# Changing a nanobody against AerA

The target is AerA from Streptomycetaceae, possibly a single domain of it: MDNEVRHSVTRIWEDVLRLDDLAAGDNFFELGGHSLSASQVISRIRDSLQVEVSLAAFFEYPTIAELAHFVARQRALAHADGPRREKGEG

Starting nanobody, numbered sequentially along the chain: QVQLQESGGGLVQAGGSLRLSCAASGSIISIDYQGWYRQAPGKEREFVAAIDGGDLLFYRDSVKGRFTISRDNAKNTVYLQMNSLKPEDTAVYYCAAIRRRGRRSKFYWGQGTQVTVSS

Folding the sequences together gives this model.
Amino acid sequence: MDNEVRHSVTRIWEDVLRLDDLAAGDNFFELGGHSLSASQVISRIRDSLQVEVSLAAFFEYPTIAELAHFVARQRALAHADGPRREKGEG
Amino acid sequence: QVQLQESGGGLVQAGGSLRLSCAASGSIISIDYQGWYRQAPGKEREFVAAIDGGDLLFYRDSVKGRFTISRDNAKNTVYLQMNSLKPEDTAVYYCAAIRRRGRRSKFYWGQGTQVTVSS
Repeated sequence: MDNEVRHSVTRIWEDVLRLDDLAAGDNFFELGGHSLSASQVISRIRDSLQVEVSLAAFFEYPTIAELAHFVARQRALAHADGPRREKGEG
Repeated sequence: QVQLQESGGGLVQAGGSLRLSCAASGSIISIDYQGWYRQAPGKEREFVAAIDGGDLLFYRDSVKGRFTISRDNAKNTVYLQMNSLKPEDTAVYYCAAIRRRGRRSKFYWGQGTQVTVSS
């Protein structure tokens, strides 16, 4: 079920890191990732997948599979929060 | 290569404090990040805290406000001050370092130190 998100995350990493043929188990930092490249990945994930990812998340979820699973879960939670709208309540 | 030696683990009551230390030696000039991970029995390893070369700090949400990572460059040692400990903090704590090798980096790990928080 995470295939679409994992493919998107893989392509984003490949583009940002200028690498090919990345695998689900590849680690962002071992591939040469740093704070600047992480910020670029975060921006692209926000733009294409509508999920906000913190820099700290890369230490928690440093592989493609882990990060993609986290992103997919965040997307699912956003849809589950549905049409809740309250005006005027604190 | 980088060698990492942890110390400071032990048994402590809930609400107590421990300070973990990680002394680094070897090829330490190119270390970009140092930090701590932990693993409880039957669970996946999880990130706890990290510090980069510019002293920027990163924390897992569940430890923010309770744990503080710091570094003493003169001693090549990173510390994890753990306050307000809870039974769910029980785990083996691993020191980690990420050292740059050319265009890529490599993780280095210590042997781990046990932290047990009794209720």

All structures and binding effects described here are predicted by computation, and none is measured.

## 1. Positions 98 and 107

With the starting nanobody as the template, what do arginine in place of Ile98 and leucine in place of Phe107, both in its CDR3 loop, do?

Result: Computed binding goes down sharply. In the template, Ile98 rests on target Phe29, and Phe107 covers target Asn27, Phe29 and Glu30. The candidate cannot be placed reliably, so its contacts are unknown, though a bulky, charged side chain may fit poorly here.

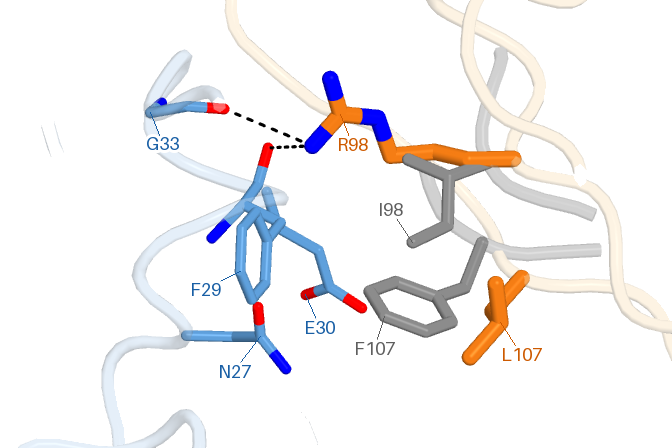
Arginine in place of Ile98 and leucine in place of Phe107, with old side chains gray, new ones orange, and target Asn27, Phe29, Glu30 and Gly33 blue. The close-ups each come from a single predicted structure, whose polar contacts are dashed; the text counts only contacts that most of the models share.

## 2. Positions 32, 98 and 104

How does the nanobody fare with alanine in place of Asp32, valine in place of Ile98 and lysine in place of Arg104?

Result: It underperforms in silico by a wide margin. Asp32, in CDR1, has no stable contact, while Ile98 meets target Phe29 and Arg104, in CDR3, meets target Leu31. Valine and lysine are conservative replacements, yet no dependable complex emerges to explain the loss.

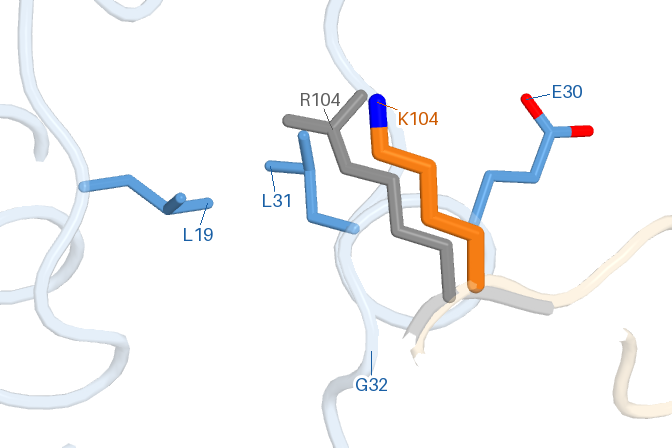
Lysine in place of Arg104, near target Leu19, Glu30, Leu31 and Gly32.

## 3. Positions 100, 103 and 104

What follows from threonine in place of Arg100, isoleucine in place of Arg103 and glutamine in place of Arg104?

Result: Predicted affinity is lower. Of these CDR3 arginines, Arg104 lies against target Leu31, Arg103 grazes target Leu31 and Gly32, and Arg100 has no lasting partner. The new arrangement is uncertain, but the loop may miss their reach or positive charge.

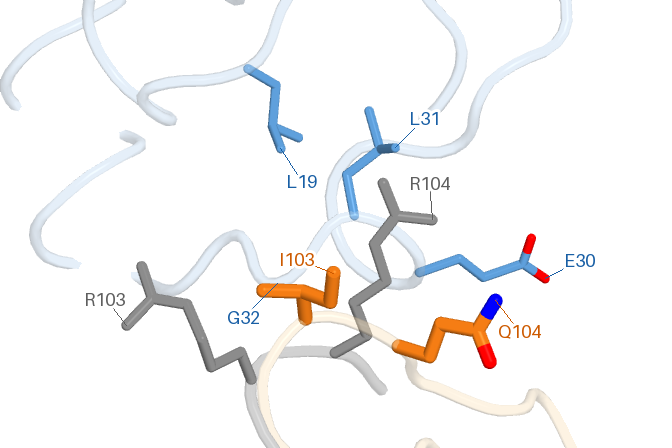
Isoleucine in place of Arg103 and glutamine in place of Arg104, with target Leu31 and Gly32.

## 4. Positions 100 and 107

Do phenylalanine in place of Arg100 and asparagine in place of Phe107 help or hurt?

Result: The candidate heavily underperforms in silico. It gives up the ring lying on target Asn27, Phe29 and Glu30 and adds one at a position with no stable contact. Its placement is unresolved, and lost hydrophobic surface at 107 is one plausible cause.

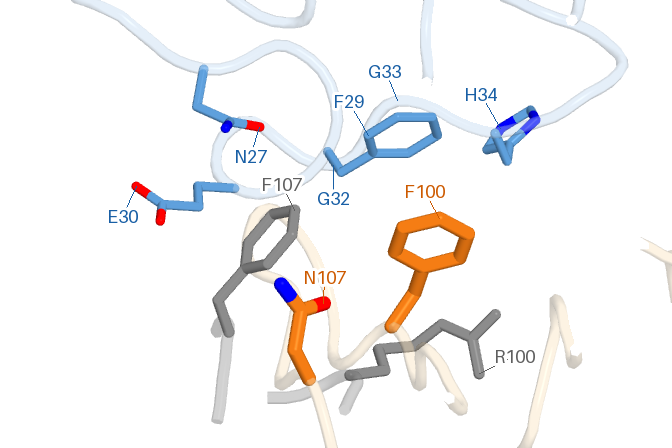
Phenylalanine in place of Arg100 and asparagine in place of Phe107, with target Asn27, Phe29, Glu30 and His34.

## 5. Positions 33, 98 and 104

What happens with glycine in place of Tyr33, threonine in place of Ile98 and glutamine in place of Arg104?

Result: Predicted affinity is far lower. Tyr33, in CDR1, sits against target Phe29 and Phe59 and hydrogen-bonds to the backbone and side chain of target Ser35. Glycine has no side chain to do this, and the other changes alter the partners of target Phe29 and Leu31. With no trustworthy new structure, any of them could contribute.

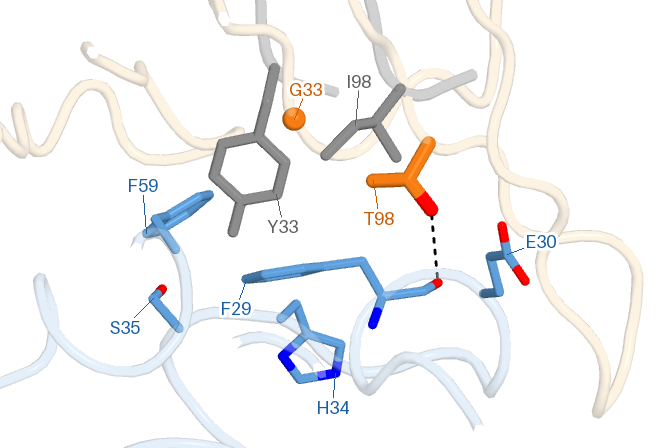
Glycine in place of Tyr33 and threonine in place of Ile98, with target Phe29, Ser35 and Phe59.

## 6. Position 105

What is the effect of glycine in place of Ser105, in CDR3?

Result: Computed binding goes up, and this candidate becomes the template. Serine and glycine both make a backbone-to-backbone hydrogen bond with target Glu30, so the contacts do not explain the gain. Glycine allows a wider range of backbone angles and may let the loop hold that bond with less strain.

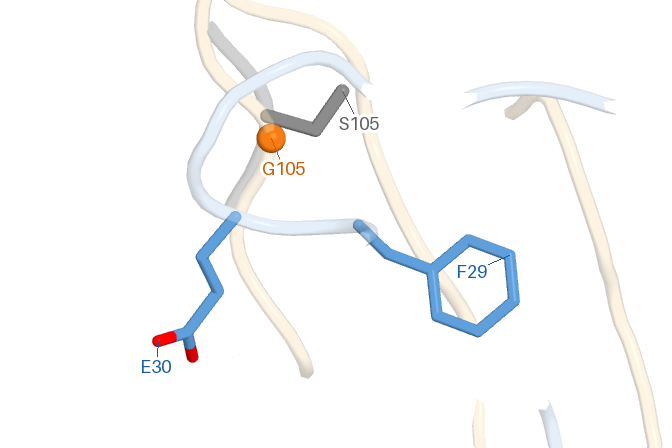
Glycine in place of Ser105, beside target Phe29 and Glu30.

## 7. Positions 33, 58 and 59

How do phenylalanine in place of Tyr33 and, in CDR2, tyrosine in place of Phe58 and leucine in place of Tyr59 compare with the template?

Result: Computed binding goes down steeply. Lacking the hydroxyl, residue 33 keeps target Phe59 but loses target Phe29 and its bonds to target Ser35. Residue 58 retains target Ala56 but leaves target Leu55 and Phe59, and residue 59 loses its faint touch on that alanine.

Binder Ala50 also parts from target Phe59. New contacts, from binder Leu57 to that ring and binder Arg100 to the target Gly33 backbone, apparently cannot compensate.

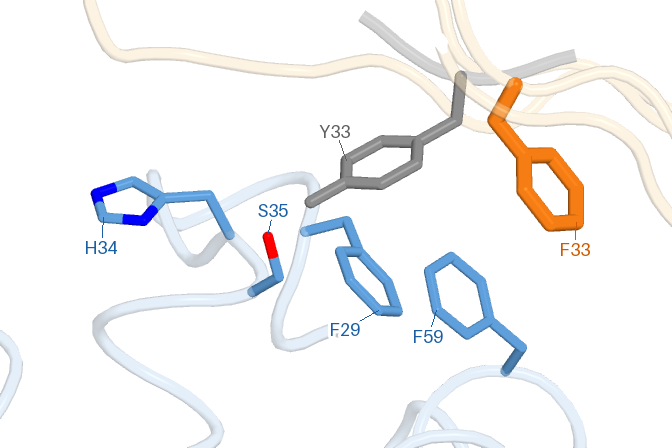
Phenylalanine in place of Tyr33, with target Phe29, Ser35 and Phe59.

## 8. Positions 33, 58 and 107

What comes of tryptophan in place of Tyr33, tyrosine in place of Phe58 and isoleucine in place of Phe107?

Result: The candidate outperforms the template in silico, and all three changes carry forward. Trp33 gives up the bonds to target Ser35 but still spans target Phe29 and Phe59, which its broader ring may suit. Tyr58 holds target Leu55 and Phe59 while losing target Ala56.

Ile107 leaves target Asn27 and Phe29 but stays on target Glu30, adding a hydrogen bond from its own backbone. Binder Arg100 gains bonds to the backbone of target Phe29 and Gly33. No single change can take the credit.

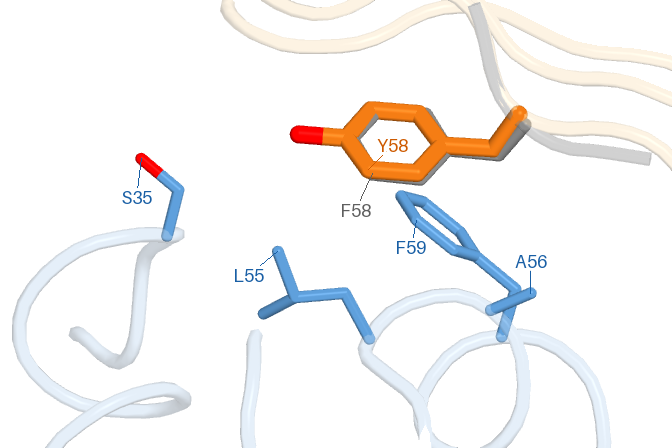
Tyrosine in place of Phe58, with target Leu55, Ala56 and Phe59.

## 9. Positions 33 and 107

Where do phenylalanine in place of Trp33 and leucine in place of Ile107 leave the design?

Result: Its predicted affinity is much lower. Residue 33 still meets target Phe29 and Phe59, and residue 107 keeps its packing and hydrogen bond with target Glu30. Binder framework residue Tyr37, however, stops packing against target Phe59. A smaller ring or different branching may loosen the fit even when the partners stay the same.

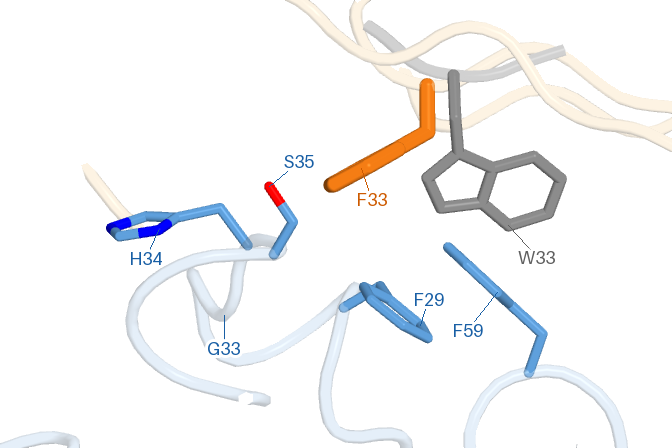
Phenylalanine in place of Trp33, with target Phe29, Ser35 and Phe59.

## 10. Positions 54 and 98

What do leucine in place of Gly54, in CDR2, and asparagine in place of Ile98 do together?

Result: Predicted affinity is higher, making this the new template. The contacts offer no explanation. Residue 54 has no stable partner before or after, and Asn98 only brushes target Phe29, whereas isoleucine lies against target Phe29 and Glu30. The hydrogen bonds that binder Arg100 and Ile107 acquire in candidate 8 also disappear.

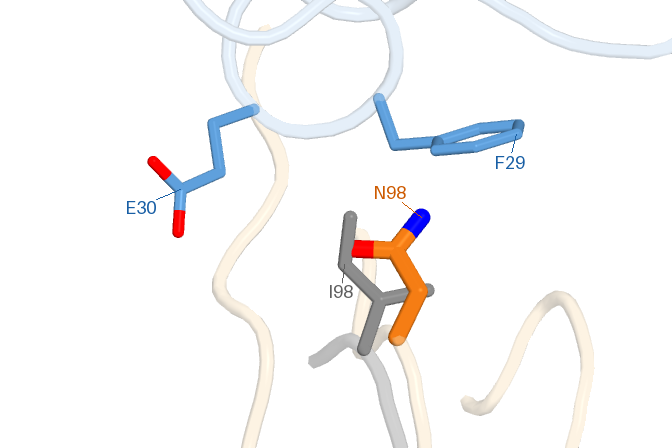
Asparagine in place of Ile98, beside target Phe29 and Glu30.

## 11. Position 32

How does the template respond to leucine in place of Asp32?

Result: Computed binding is about the same, and the template keeps Asp32. Aspartate only skims target Gly33 and His34, and leucine makes no lasting contact. The charge at this peripheral position seems to matter little.

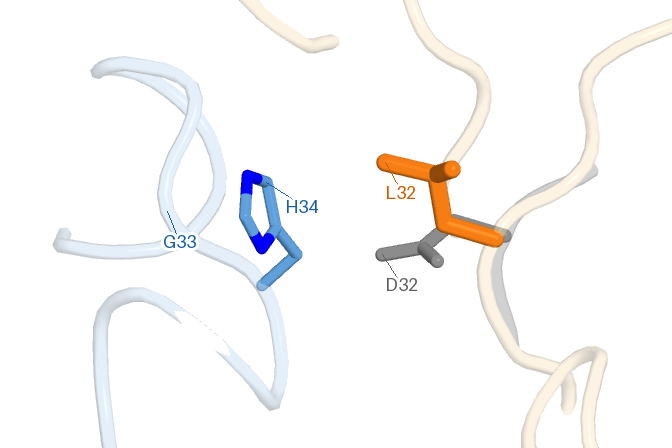
Leucine in place of Asp32, with target Gly33 and His34.

## 12. Positions 103, 104 and 105

What happens with glutamate in place of Arg103, valine in place of Arg104 and serine in place of Gly105?

Result: The candidate greatly underperforms in silico. Arg103 lightly touches target Leu17, Arg18, Leu31 and Gly32, but glutamate reaches only the last. Val104 loses target Leu31, perhaps because it is too short. Ser105 trades the backbone pairing with target Glu30 for a bond to the target Phe29 backbone and contact with target Gly32.

Binder Asp32 gains bonds to target Ser35, and binder Arg100 meets target His34, but these seem a poor exchange for the original CDR3 contacts.

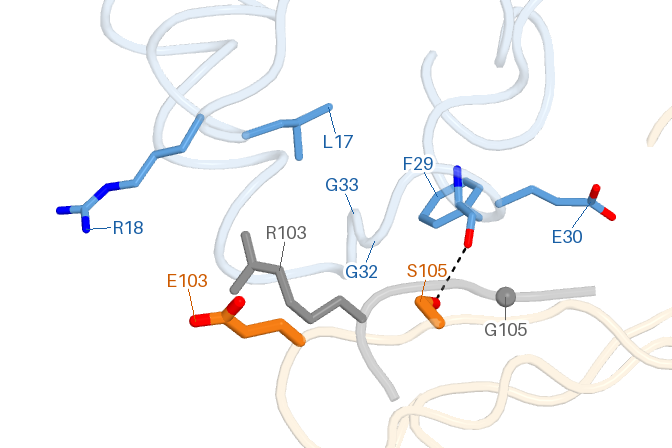
Serine in place of Gly105 and glutamate in place of Arg103, with target Leu17, Arg18, Phe29, Glu30 and Gly32.

## 13. Positions 98, 105 and 107

Do isoleucine in place of Asn98, arginine in place of Gly105 and histidine in place of Ile107 help or hurt?

Result: Computed binding goes far down. In the template, Asn98 grazes target Phe29, while Gly105 and Ile107 hold target Glu30 by a backbone bond and by packing, respectively. The candidate has no reliable orientation. Arginine may crowd the close approach of the backbones, though its effect is not isolated.

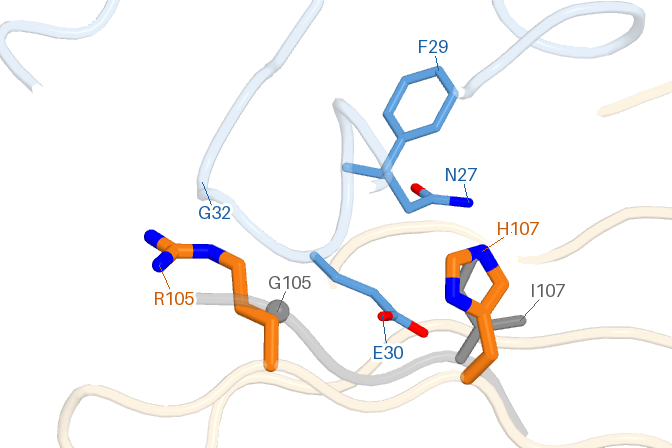
Arginine in place of Gly105 and histidine in place of Ile107, with target Asn27, Phe29 and Glu30.

## 14. Position 29

What is the effect of serine in place of Ile29, in CDR1?

Result: Predicted affinity is essentially unchanged, and the template keeps Ile29. Neither side chain steadily engages the target, which probably explains why a small polar residue can stand in for a hydrophobic one.

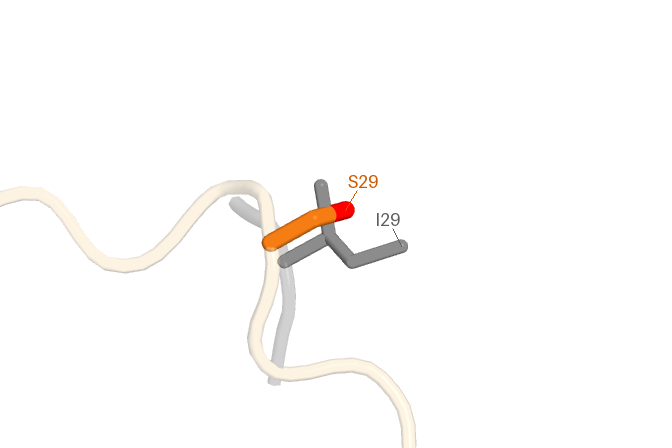
Serine in place of Ile29, with no target residue near enough to draw.

## 15. Position 33

How does the nanobody fare with methionine in place of Trp33?

Result: It underperforms in silico by a large margin. Methionine reaches the same target rings, Phe29 and Phe59. Hydrogen bonds even appear from binder Asp52 to target Ser35, binder Arg100 to the target Gly33 backbone, and the binder Ile107 backbone to target Glu30. As this change stands alone, it suggests that a flexible hydrophobic chain cannot replace tryptophan's broad, rigid face.

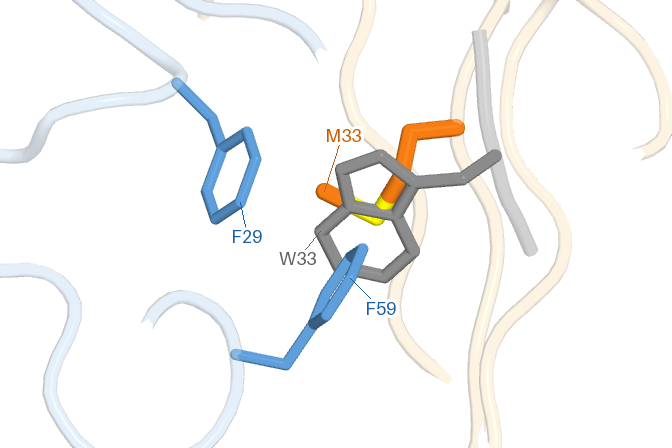
Methionine in place of Trp33, beside target Phe29 and Phe59.

## 16. Positions 33, 104 and 105

What follows from asparagine in place of Trp33, methionine in place of Arg104 and asparagine in place of Gly105?

Result: Predicted affinity is far lower. The template uses Trp33 against target Phe29 and Phe59, Arg104 against target Leu31, and Gly105 to bond with target Glu30. The new contacts cannot be assigned, but candidate 15 makes the missing tryptophan a likely contributor.

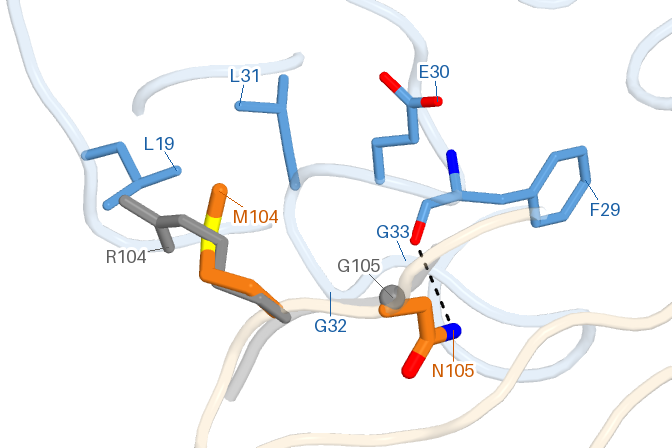
Asparagine in place of Gly105 and methionine in place of Arg104, with target Phe29, Glu30 and Leu31.

## 17. Position 100

What does glutamine in place of Arg100 do?

Result: Computed binding goes down. Arginine hydrogen-bonds to the backbone of target Gly32, whereas glutamine rests against that residue and bonds to the backbone of target Phe29 and Gly33. Binder Asp32 gains contact with target His34, but binder Arg104 comes off target Leu31. That loss, or the missing charge, may outweigh the additions.

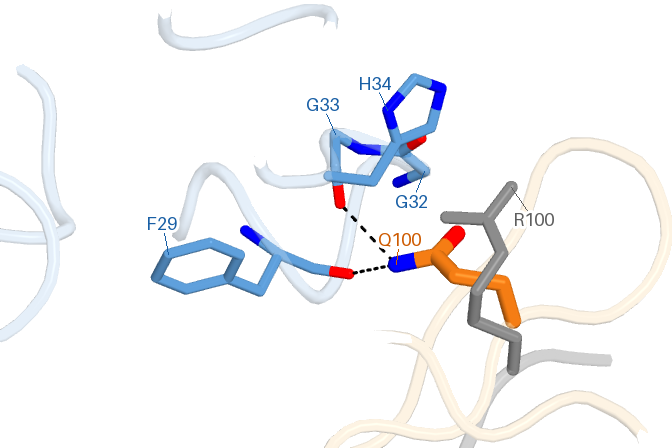
Glutamine in place of Arg100, with target Phe29, Gly32, Gly33 and His34.

## 18. Positions 32, 53 and 101

What comes of leucine in place of Asp32, phenylalanine in place of Gly53 and glutamate in place of Arg101?

Result: This candidate outperforms the template in silico and replaces it. In CDR2, where Gly53 has no stable contact, Phe53 reaches target Leu36. Binder Leu54 joins it there, and binder Asp52 hydrogen-bonds to target Ser35.

Residue 32 still only skims target Gly33 and His34, and residue 101, in CDR3, remains without a steady partner. Covering the hydrophobic target leucine is a plausible source of the gain, although Phe53 is not tested alone.

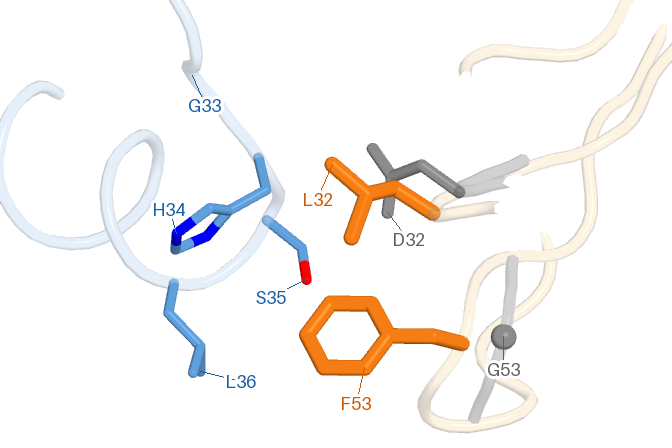
Leucine in place of Asp32 and phenylalanine in place of Gly53, with target Gly33, His34, Ser35 and Leu36.

## 19. Positions 58, 59 and 98

How do glycine in place of Tyr58, lysine in place of Tyr59 and isoleucine in place of Asn98 compare with the template?

Result: Predicted affinity is much lower. Tyr58 covers target Leu55, Ala56 and Phe59, while glycine merely brushes the alanine, as residue 59 does before and after. Ile98 firms up the contact with target Phe29, and binder Phe47 gains target Ala56, but these probably cannot offset losing a ring from the hydrophobic patch.

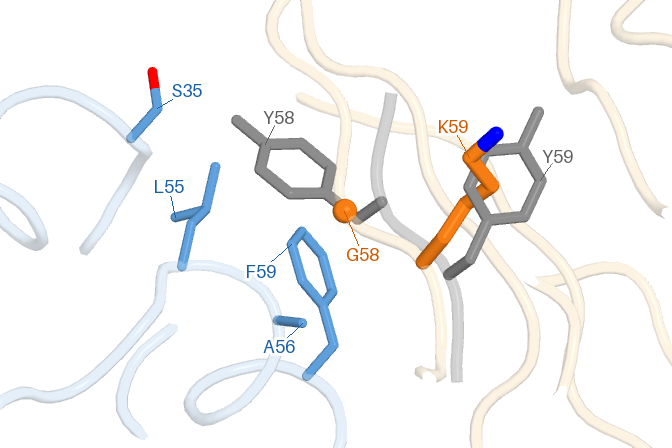
Glycine in place of Tyr58 and lysine in place of Tyr59, with target Leu55, Ala56 and Phe59.

## The resulting design and what AerA favors

The best design overall is candidate 18, with far higher predicted affinity than the starting nanobody: QVQLQESGGGLVQAGGSLRLSCAASGSIISILWQGWYRQAPGKEREFVAAIDFLDLLYYRDSVKGRFTISRDNAKNTVYLQMNSLKPEDTAVYYCAANRREGRRGKIYWGQGTQVTVSS

It carries forward Leu32, Trp33, Phe53, Leu54, Tyr58, Asn98, Glu101, Gly105 and Ile107.

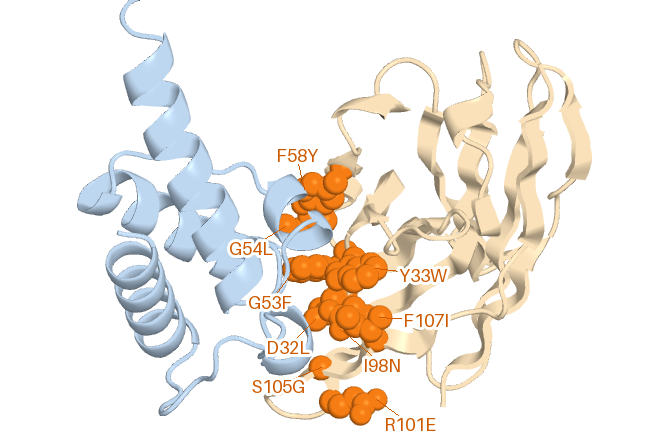
The whole final complex, with the target pale blue, the binder pale orange, and side chains that differ from the start as orange spheres.

The predictions favor aromatic cover for the target's Phe29, Leu55 and Phe59: tryptophan at binder position 33 and a ring at 58. Binder Tyr37, Phe47 and Ala50 also engage target Phe59, and binder Arg60 forms a salt bridge with target Glu60, though no alternatives are tested there. Hydrophobic side chains at binder positions 53 and 54 appear to suit target Leu36, with binder Asp52 bonding to target Ser35.

In CDR3, the predictions prefer glycine at 105, paired with the target Glu30 backbone, and arginine over glutamine at 100. Arginine at 104 against target Leu31 and isoleucine at 107 against target Glu30 also seem favored, on the evidence of combined changes only. Binder positions 29 and 32 tolerate the single changes tried.

The computed outcomes argue against smaller or flexible side chains at 33 and, less directly, against removing the ring at 58, adding bulk at 105 or placing polar residues at 107. Extra hydrogen bonds alone are no assurance of higher predicted affinity.